Side-chain replacements in a minibinder against a Nitrosomonas receiver domain protein

The starting design is a 65-residue minibinder of three helices, modelled with its third helix lying across a largely hydrophobic surface of the target, a response regulator receiver domain-containing protein from Nitrosomonas. Every structure and outcome here comes from computer prediction, with nothing measured in the lab.

Target sequence: MTARIAHVDDDSDIREAVEQILRKNGYEVQSYVSMQDFIDSLQNDANRPDLAILDVMVESMDAGLTAYAQIHKRYPQIQTIFLTSLGDMIRPYFEDGSHEWVCIMEKPVEPVSLLATINDRLKRREK

Starting binder sequence: MYDFARILARVVEDSLEDEVDVAIERLKKAVYDYAEKHRLSRRERRMAEELTLLHFILWRAKKSN

Computed backbone of the complex, before any changes:
Amino acid sequence: MTARIAHVDDDSDIREAVEQILRKNGYEVQSYVSMQDFIDSLQNDANRPDLAILDVMVESMDAGLTAYAQIHKRYPQIQTIFLTSLGDMIRPYFEDGSHEWVCIMEKPVEPVSLLATINDRLKRREK
Amino acid sequence: MYDFARILARVVEDSLEDEVDVAIERLKKAVYDYAEKHRLSRRERRMAEELTLLHFILWRAKKSN
């Protein structure tokens, strides 16, 4: 019924702002301070989200690579939005639009764009 | 355009058939080596790391299609 969203960002102000936006728009949201905390939470099926919003560089490249590998291997059903500071360098890959469970959004993320993207990704889950 | 984008993208492409753990270590080394050789600033190094991570994600997702 209500879609469940995980959000990873190490900035508490950003976590609070994103939680407020998502909850006001009818989503259940669980936020995490680190990729490791998020991945660890998935060991309990009750914590498994329909969609995850991940700041790609929350801690380090290593943390991001490890998180991607774990999600892709063990939880491929989770739709994933990666937030990045690199807009134009990544735009050609995003414009292909063929990524089944992953998409990339450039920061700073406008709330309207985030909500639209979430809705689109969740529709892909319904297939 | 940053030269590291092209060079690191090639390393990502060459790693696609590796086991994920092996690929991760190749990518970490490649970024470190590039950053040291070219004396990248902290900001430039973080950009190189972020680009490498995103290319890895996108190429692996594309391969899985």

On the binder's third helix, Leu53, Leu54, Phe56, Ile57 and Leu58 cover a patch that includes target Val56, Leu65, Tyr68, Leu86 and Tyr93. Binder Glu50 hydrogen-bonds to target Thr84 and the backbone of Ser85. From the second helix, Lys28 forms a salt bridge with target Asp62, and from the first, Tyr2 rests on target Met89. Each design is compared with the reference, the best binder so far, which is initially the starting design.

1. Ile24Leu/Glu49Gln/Phe56Leu has far lower predicted affinity than the reference. Beforehand, binder Ile24 and Phe56 both touch target Leu65, Phe56 also meets target Tyr68, and Glu49 lies against target Met61. The new design cannot be placed reliably on the target. Losing the aromatic ring may matter, but the three replacements cannot be judged separately.

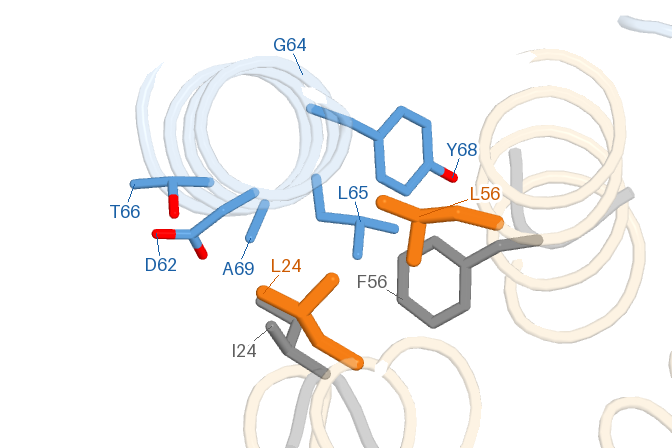
Ile24Leu and Phe56Leu laid onto the reference pose, with old side chains in gray, new ones in orange and target residues, including Leu65 and Tyr68, in blue. Each close-up shows one of several predicted models, with close polar atoms joined by dashes; the text follows the consensus of the predictions, so the two can differ.

2. Glu49Phe/Glu50Gln/Arg60Phe, all on the third helix, outperforms the starting design in silico and becomes the reference. Phe49 keeps the contact with target Met61. Gln50 still touches target Leu86 but gives up the glutamate's hydrogen bonds and other packing. Where Arg60 leaned on target Tyr68, Phe60 meets target Ala69, His72 and Trp101, surroundings that plausibly suit a nonpolar group. This design alone does not show which replacement helps.

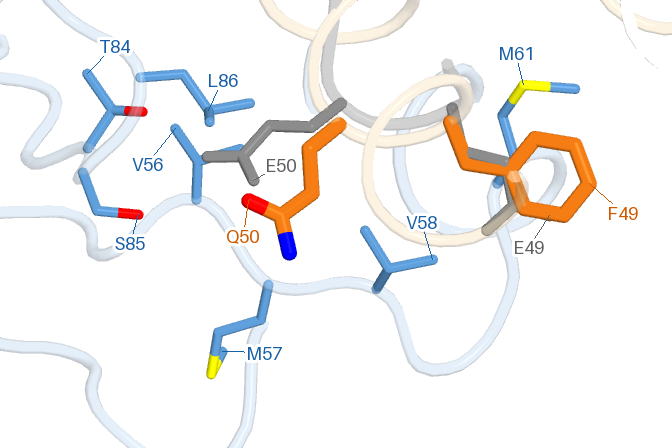
Glu50Gln and Glu49Phe beside target Val56, Met57, Met61, Thr84 and Leu86.

3. With Lys28Leu, on the second helix, predicted affinity is lower. The leucine lies against target Met61, Asp62 and Leu65 but cannot form the lysine's salt bridge with Asp62, and binder Val31, Tyr32 and Leu53 lose contact with target Met61. The new packing apparently does not make up for these losses.

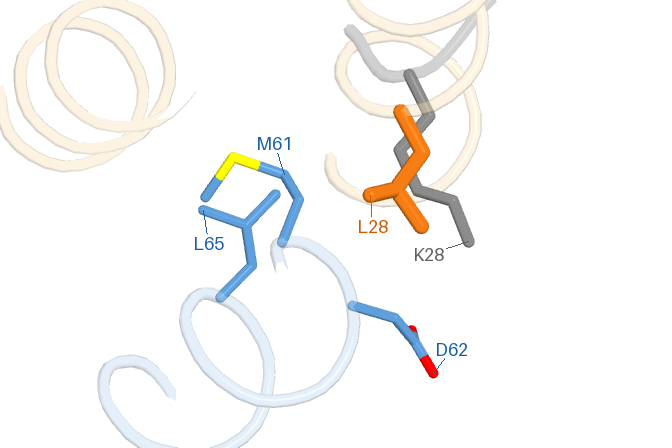
Lys28Leu with target Met61, Asp62 and Leu65.

4. Met1Ser, at the binder's N-terminus, underperforms the reference in silico. The methionine rests on target Met89, which the short, polar serine hardly reaches. Binder Met47 and Leu51 also come away from target Leu86, so the terminal side chain may help seat this edge of the interface.

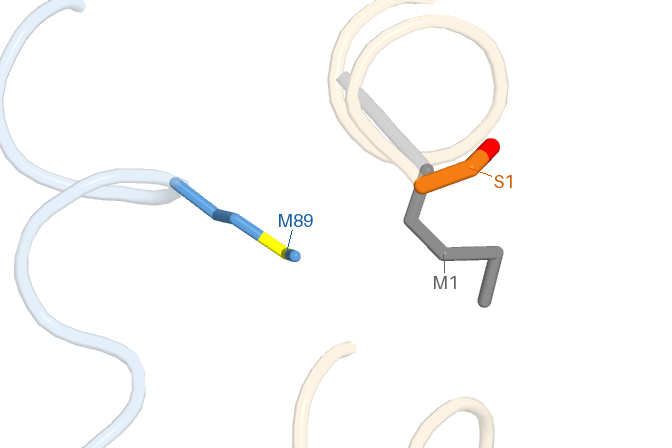
Met1Ser next to target Met89.

5. Met47Leu lowers predicted affinity. On the third helix, Met47 spans target Leu86 and Met89, whereas leucine only grazes Leu86. Binder Gln50 loses its own contact with target Leu86 as well. Since methionine and leucine are both hydrophobic, the difference probably lies in the reach and flexibility of the unbranched chain.

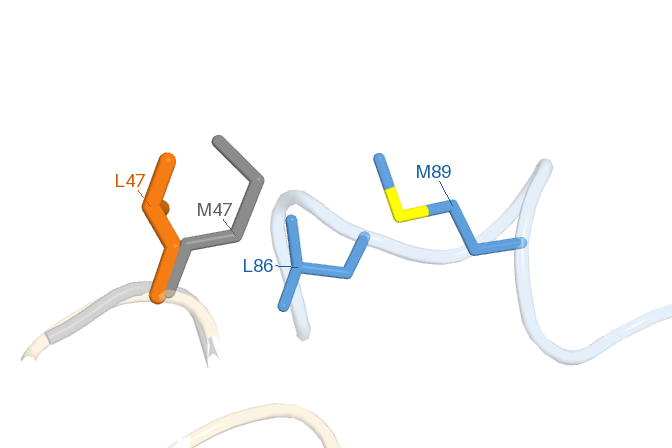
Met47Leu with target Leu86 and Met89.

6. Leu58Glu underperforms in silico by a wide margin. Leu58, on the third helix, sits against the rings of target Tyr93 and Phe94. The glutamate keeps Phe94 and hydrogen-bonds to target His99 but loses Tyr93, while binder Leu53 parts from target Met61 and Gly64. The hydrogen bond is unlikely to repay the cost of drawing a charge out of water into an aromatic patch.

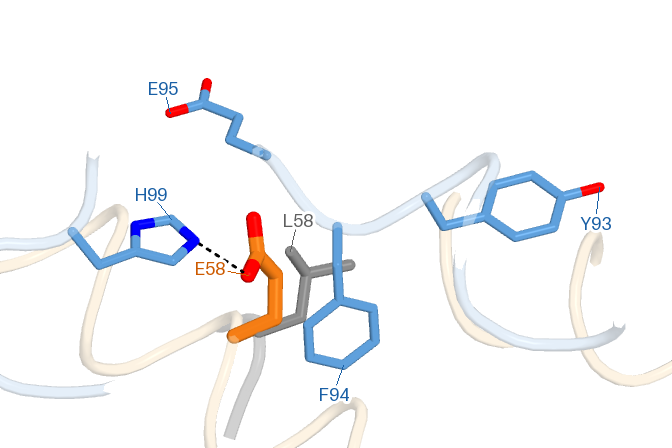
Leu58Glu among target Tyr93, Phe94, Glu95 and His99.

7. Gln50Glu, which restores the starting residue, gives higher predicted affinity and is carried forward. The glutamine touches only target Leu86; the glutamate also reaches target Val56 and Met57 and regains the hydrogen bond to Thr84. These contacts seem to outweigh the nearby negative charge of target Asp55. The gain in design 2 therefore appears to have come despite its glutamine.

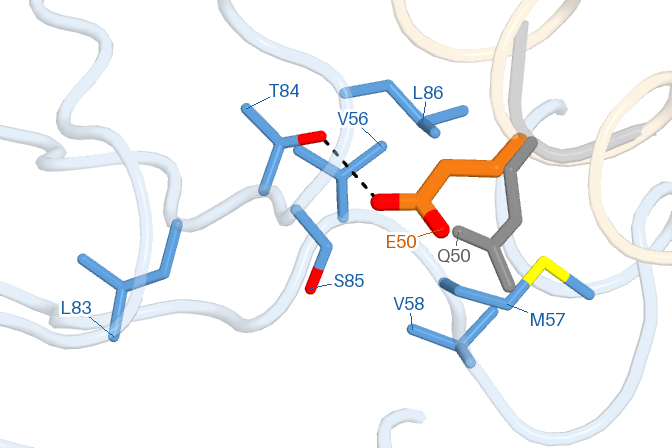
Gln50Glu with target Val56, Met57, Thr84, Ser85 and Leu86.

8. For Lys28Met/Ala61Gln/Lys62Arg, predicted affinity is far lower. In the reference, binder Lys28 pairs with target Asp62, Ala61 fits against target His99, and Lys62 just brushes target Tyr93. No dependable pose emerges for the new design. Methionine cannot form the salt bridge and glutamine may crowd the end of the third helix, but neither effect is isolated.

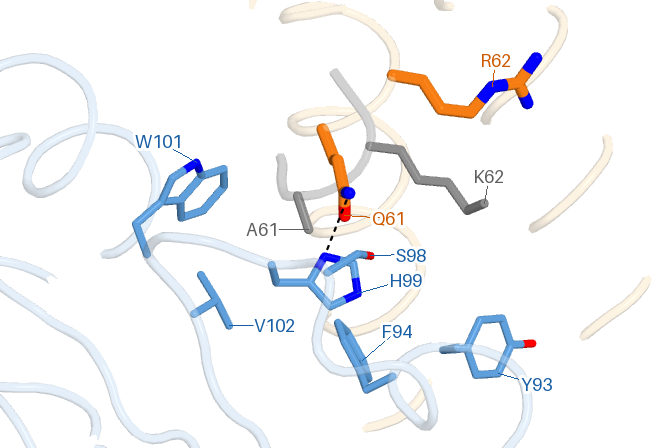
Ala61Gln and Lys62Arg near target Tyr93, Phe94, His99 and Trp101.

9. Tyr2Met/Ala5Phe/Ala61Asn greatly underperforms the reference in silico. Binder Tyr2 had hydrogen-bonded to target Asp88 and rested on Met89, with binder Ala5 at the fringe of the interface. Neither Met2 nor Phe5 holds a steady contact, although Asn61 stays against target His99. The binder shifts, its first helix losing contacts while Asp21 on its second gains a salt bridge with target Lys73. No single replacement can be blamed.

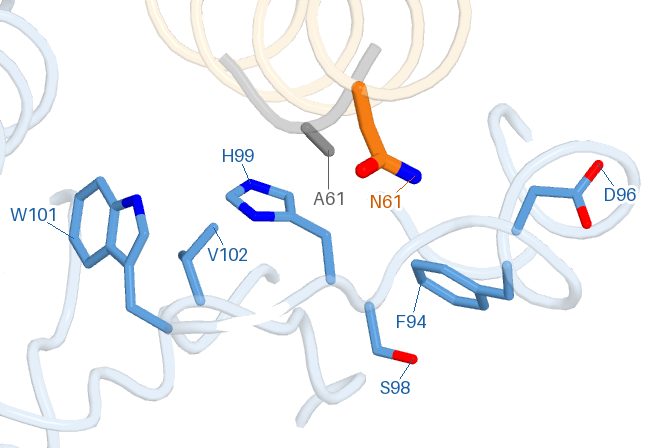
Ala61Asn with target Phe94, His99, Trp101 and Val102.

10. Predicted affinity is much lower with Ile24Val/Glu50Met/His55Lys. Binder Ile24 only skims target Leu65 in the reference, but Glu50 supplies the hydrogen bond to target Thr84, and His55 lies on target Ile90 and Tyr93. Removing the carboxylate and putting a charge beside hydrophobic residues could both be costly. The design has no reliable placement from which to confirm either.

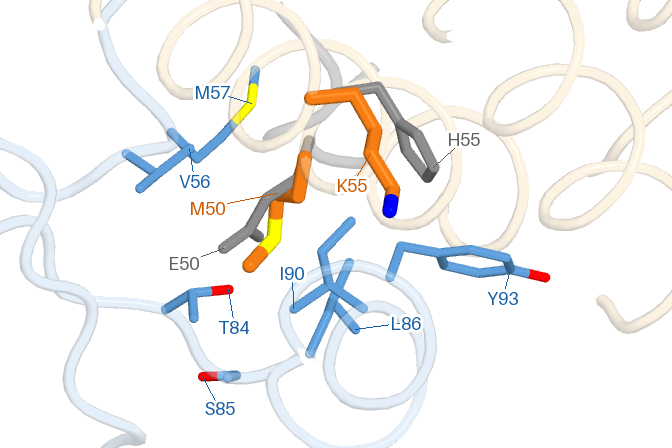
Glu50Met and His55Lys laid onto the reference pose, with target Val56, Thr84, Leu86, Ile90 and Tyr93.

11. Ala9Leu/Phe60Tyr/Ala61Leu falls far below the reference in predicted affinity. Leu9 keeps the alanine's contact with target Tyr93. Tyr60 retains target His72 but loses Ala69 and Trp101, while Leu61 adds target Phe94 and Val102 to His99. The hydroxyl may be poorly accommodated, or the leucines too bulky for sites that held alanine; the contacts do not settle which.

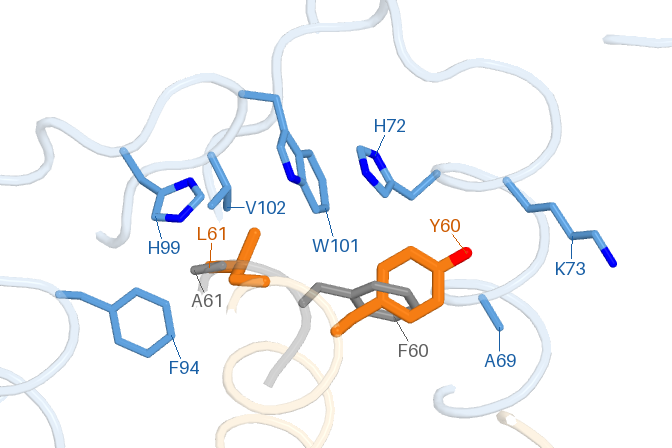
Ala61Leu and Phe60Tyr beside target Ala69, His72, Phe94, His99 and Trp101.

12. Tyr2His leaves predicted affinity about the same, and the reference stands. Histidine lacks the tyrosine's hydrogen bond to target Asp88 but still lies against target Met89. At this first-helix position the hydrogen bond thus seems dispensable, and a smaller ring can supply the packing.

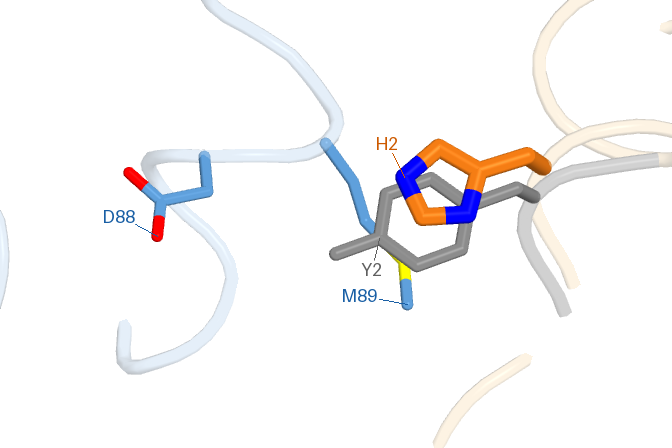
Tyr2His with target Asp88 and Met89.

13. Phe49Glu, a return to the starting residue, roughly matches the reference in silico and is not kept. The phenylalanine touches target Met57 and Met61, the glutamate only Met61, so the extra contact appears to add little. This design differs from the start only by Arg60Phe, which points to that replacement as the main source of the gain in design 2.

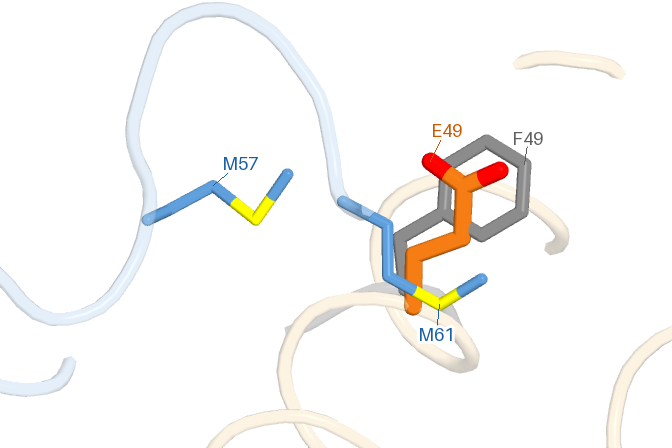
Phe49Glu alongside target Met57 and Met61.

14. Ala9Gly sharply lowers predicted affinity. The alanine's methyl group sits against target Tyr93, which glycine scarcely touches, and binder Phe49 and Glu50 both lose target Met57. Glycine also favors helices less than alanine does, so a looser first helix may compound the loss of direct packing.

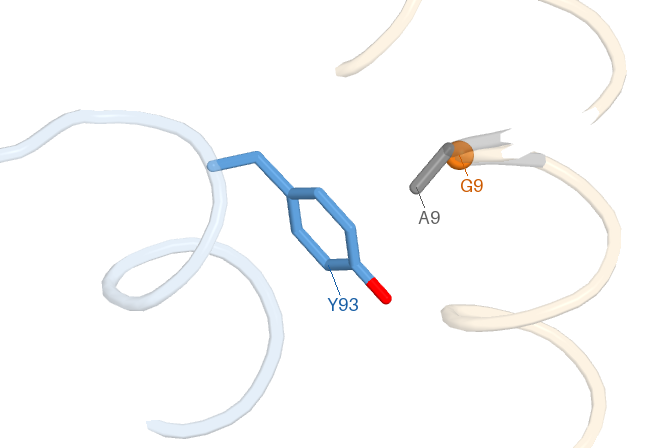
Ala9Gly next to target Tyr93.

15. Phe60Leu outperforms the reference in silico and takes its place. The leucine keeps target His72 and Trp101 and exchanges Ala69 for Tyr68, the target residue that the original arginine touched. A branched aliphatic side chain may fit among these rings more comfortably than a rigid phenyl group does.

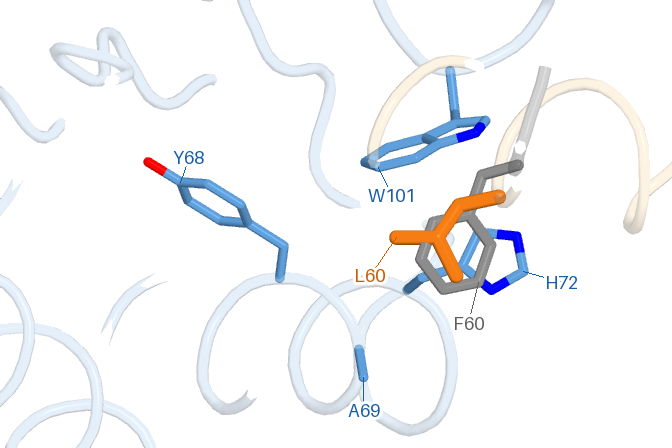
Phe60Leu among target Tyr68, Ala69, His72 and Trp101.

16. Ala5Ile/Glu50His/Ile57Phe has far lower predicted affinity. In the reference, binder Ala5 is marginal to the interface, Glu50 hydrogen-bonds to target Thr84, and Ile57 nestles among target Val56, Tyr68, Phe82 and Val102. Rings may fit poorly at the latter two binder positions, but with three replacements and no trustworthy pose this remains conjecture.

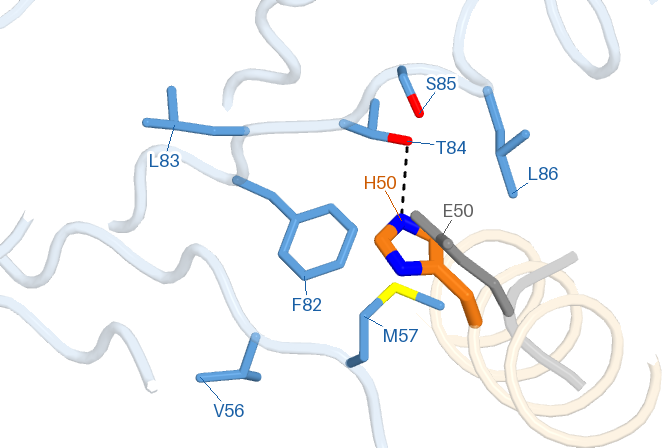
Glu50His with target Val56, Met57, Phe82, Thr84 and Leu86.

17. With Arg6Val, predicted affinity is essentially unchanged, and the reference is retained. Arginine and valine alike make only glancing contact with target Tyr93 from the first helix. That peripheral location probably explains why a change in both size and charge matters so little.

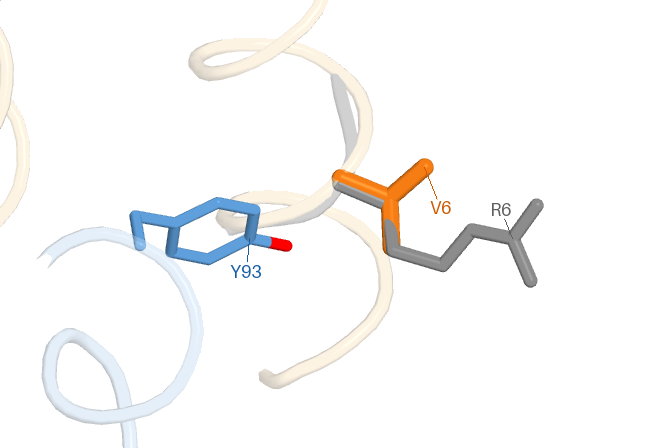
Arg6Val near target Tyr93.

Design 15 is the best overall. It differs from the start by Glu49Phe/Arg60Leu, its predicted affinity is far higher, and its interface is modelled with confidence.

Final binder sequence: MYDFARILARVVEDSLEDEVDVAIERLKKAVYDYAEKHRLSRRERRMAFELTLLHFILWLAKKSN

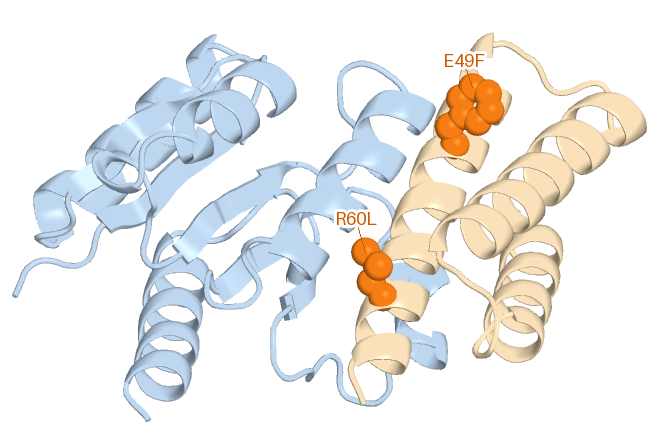
The final complex, with the target in pale blue, the binder in pale orange and the side chains of Glu49Phe/Arg60Leu as orange spheres.

Against this target, the predictions favor a helix with a continuous hydrophobic face. Binder Leu53, Leu54, Phe56 and Ile57 form its core, over target Val56, Leu65, Tyr68 and Leu86, although none is tested by a single replacement. Binder position 58 favors leucine over a negative charge beside target Tyr93 and Phe94. Position 60 favors a nonpolar side chain against target His72 and Trp101, with leucine ahead of phenylalanine and both ahead of arginine.

Two charged binder residues are also preferred: Glu50, hydrogen-bonded to target Thr84, and Lys28, paired with target Asp62. Around the edge, the predictions favor methionine at binder positions 1 and 47, though Met47 is not among the final design's main contacts, and alanine over glycine at position 9. Positions 2, 6 and 49 tolerate the single replacements tried. The predictions weigh against removing either preferred charge, shortening the edge side chains or putting a carboxylate into the aromatic patch. Enlarging binder Ala5 or Ala61 also calls for caution, although the evidence there comes only from combined replacements.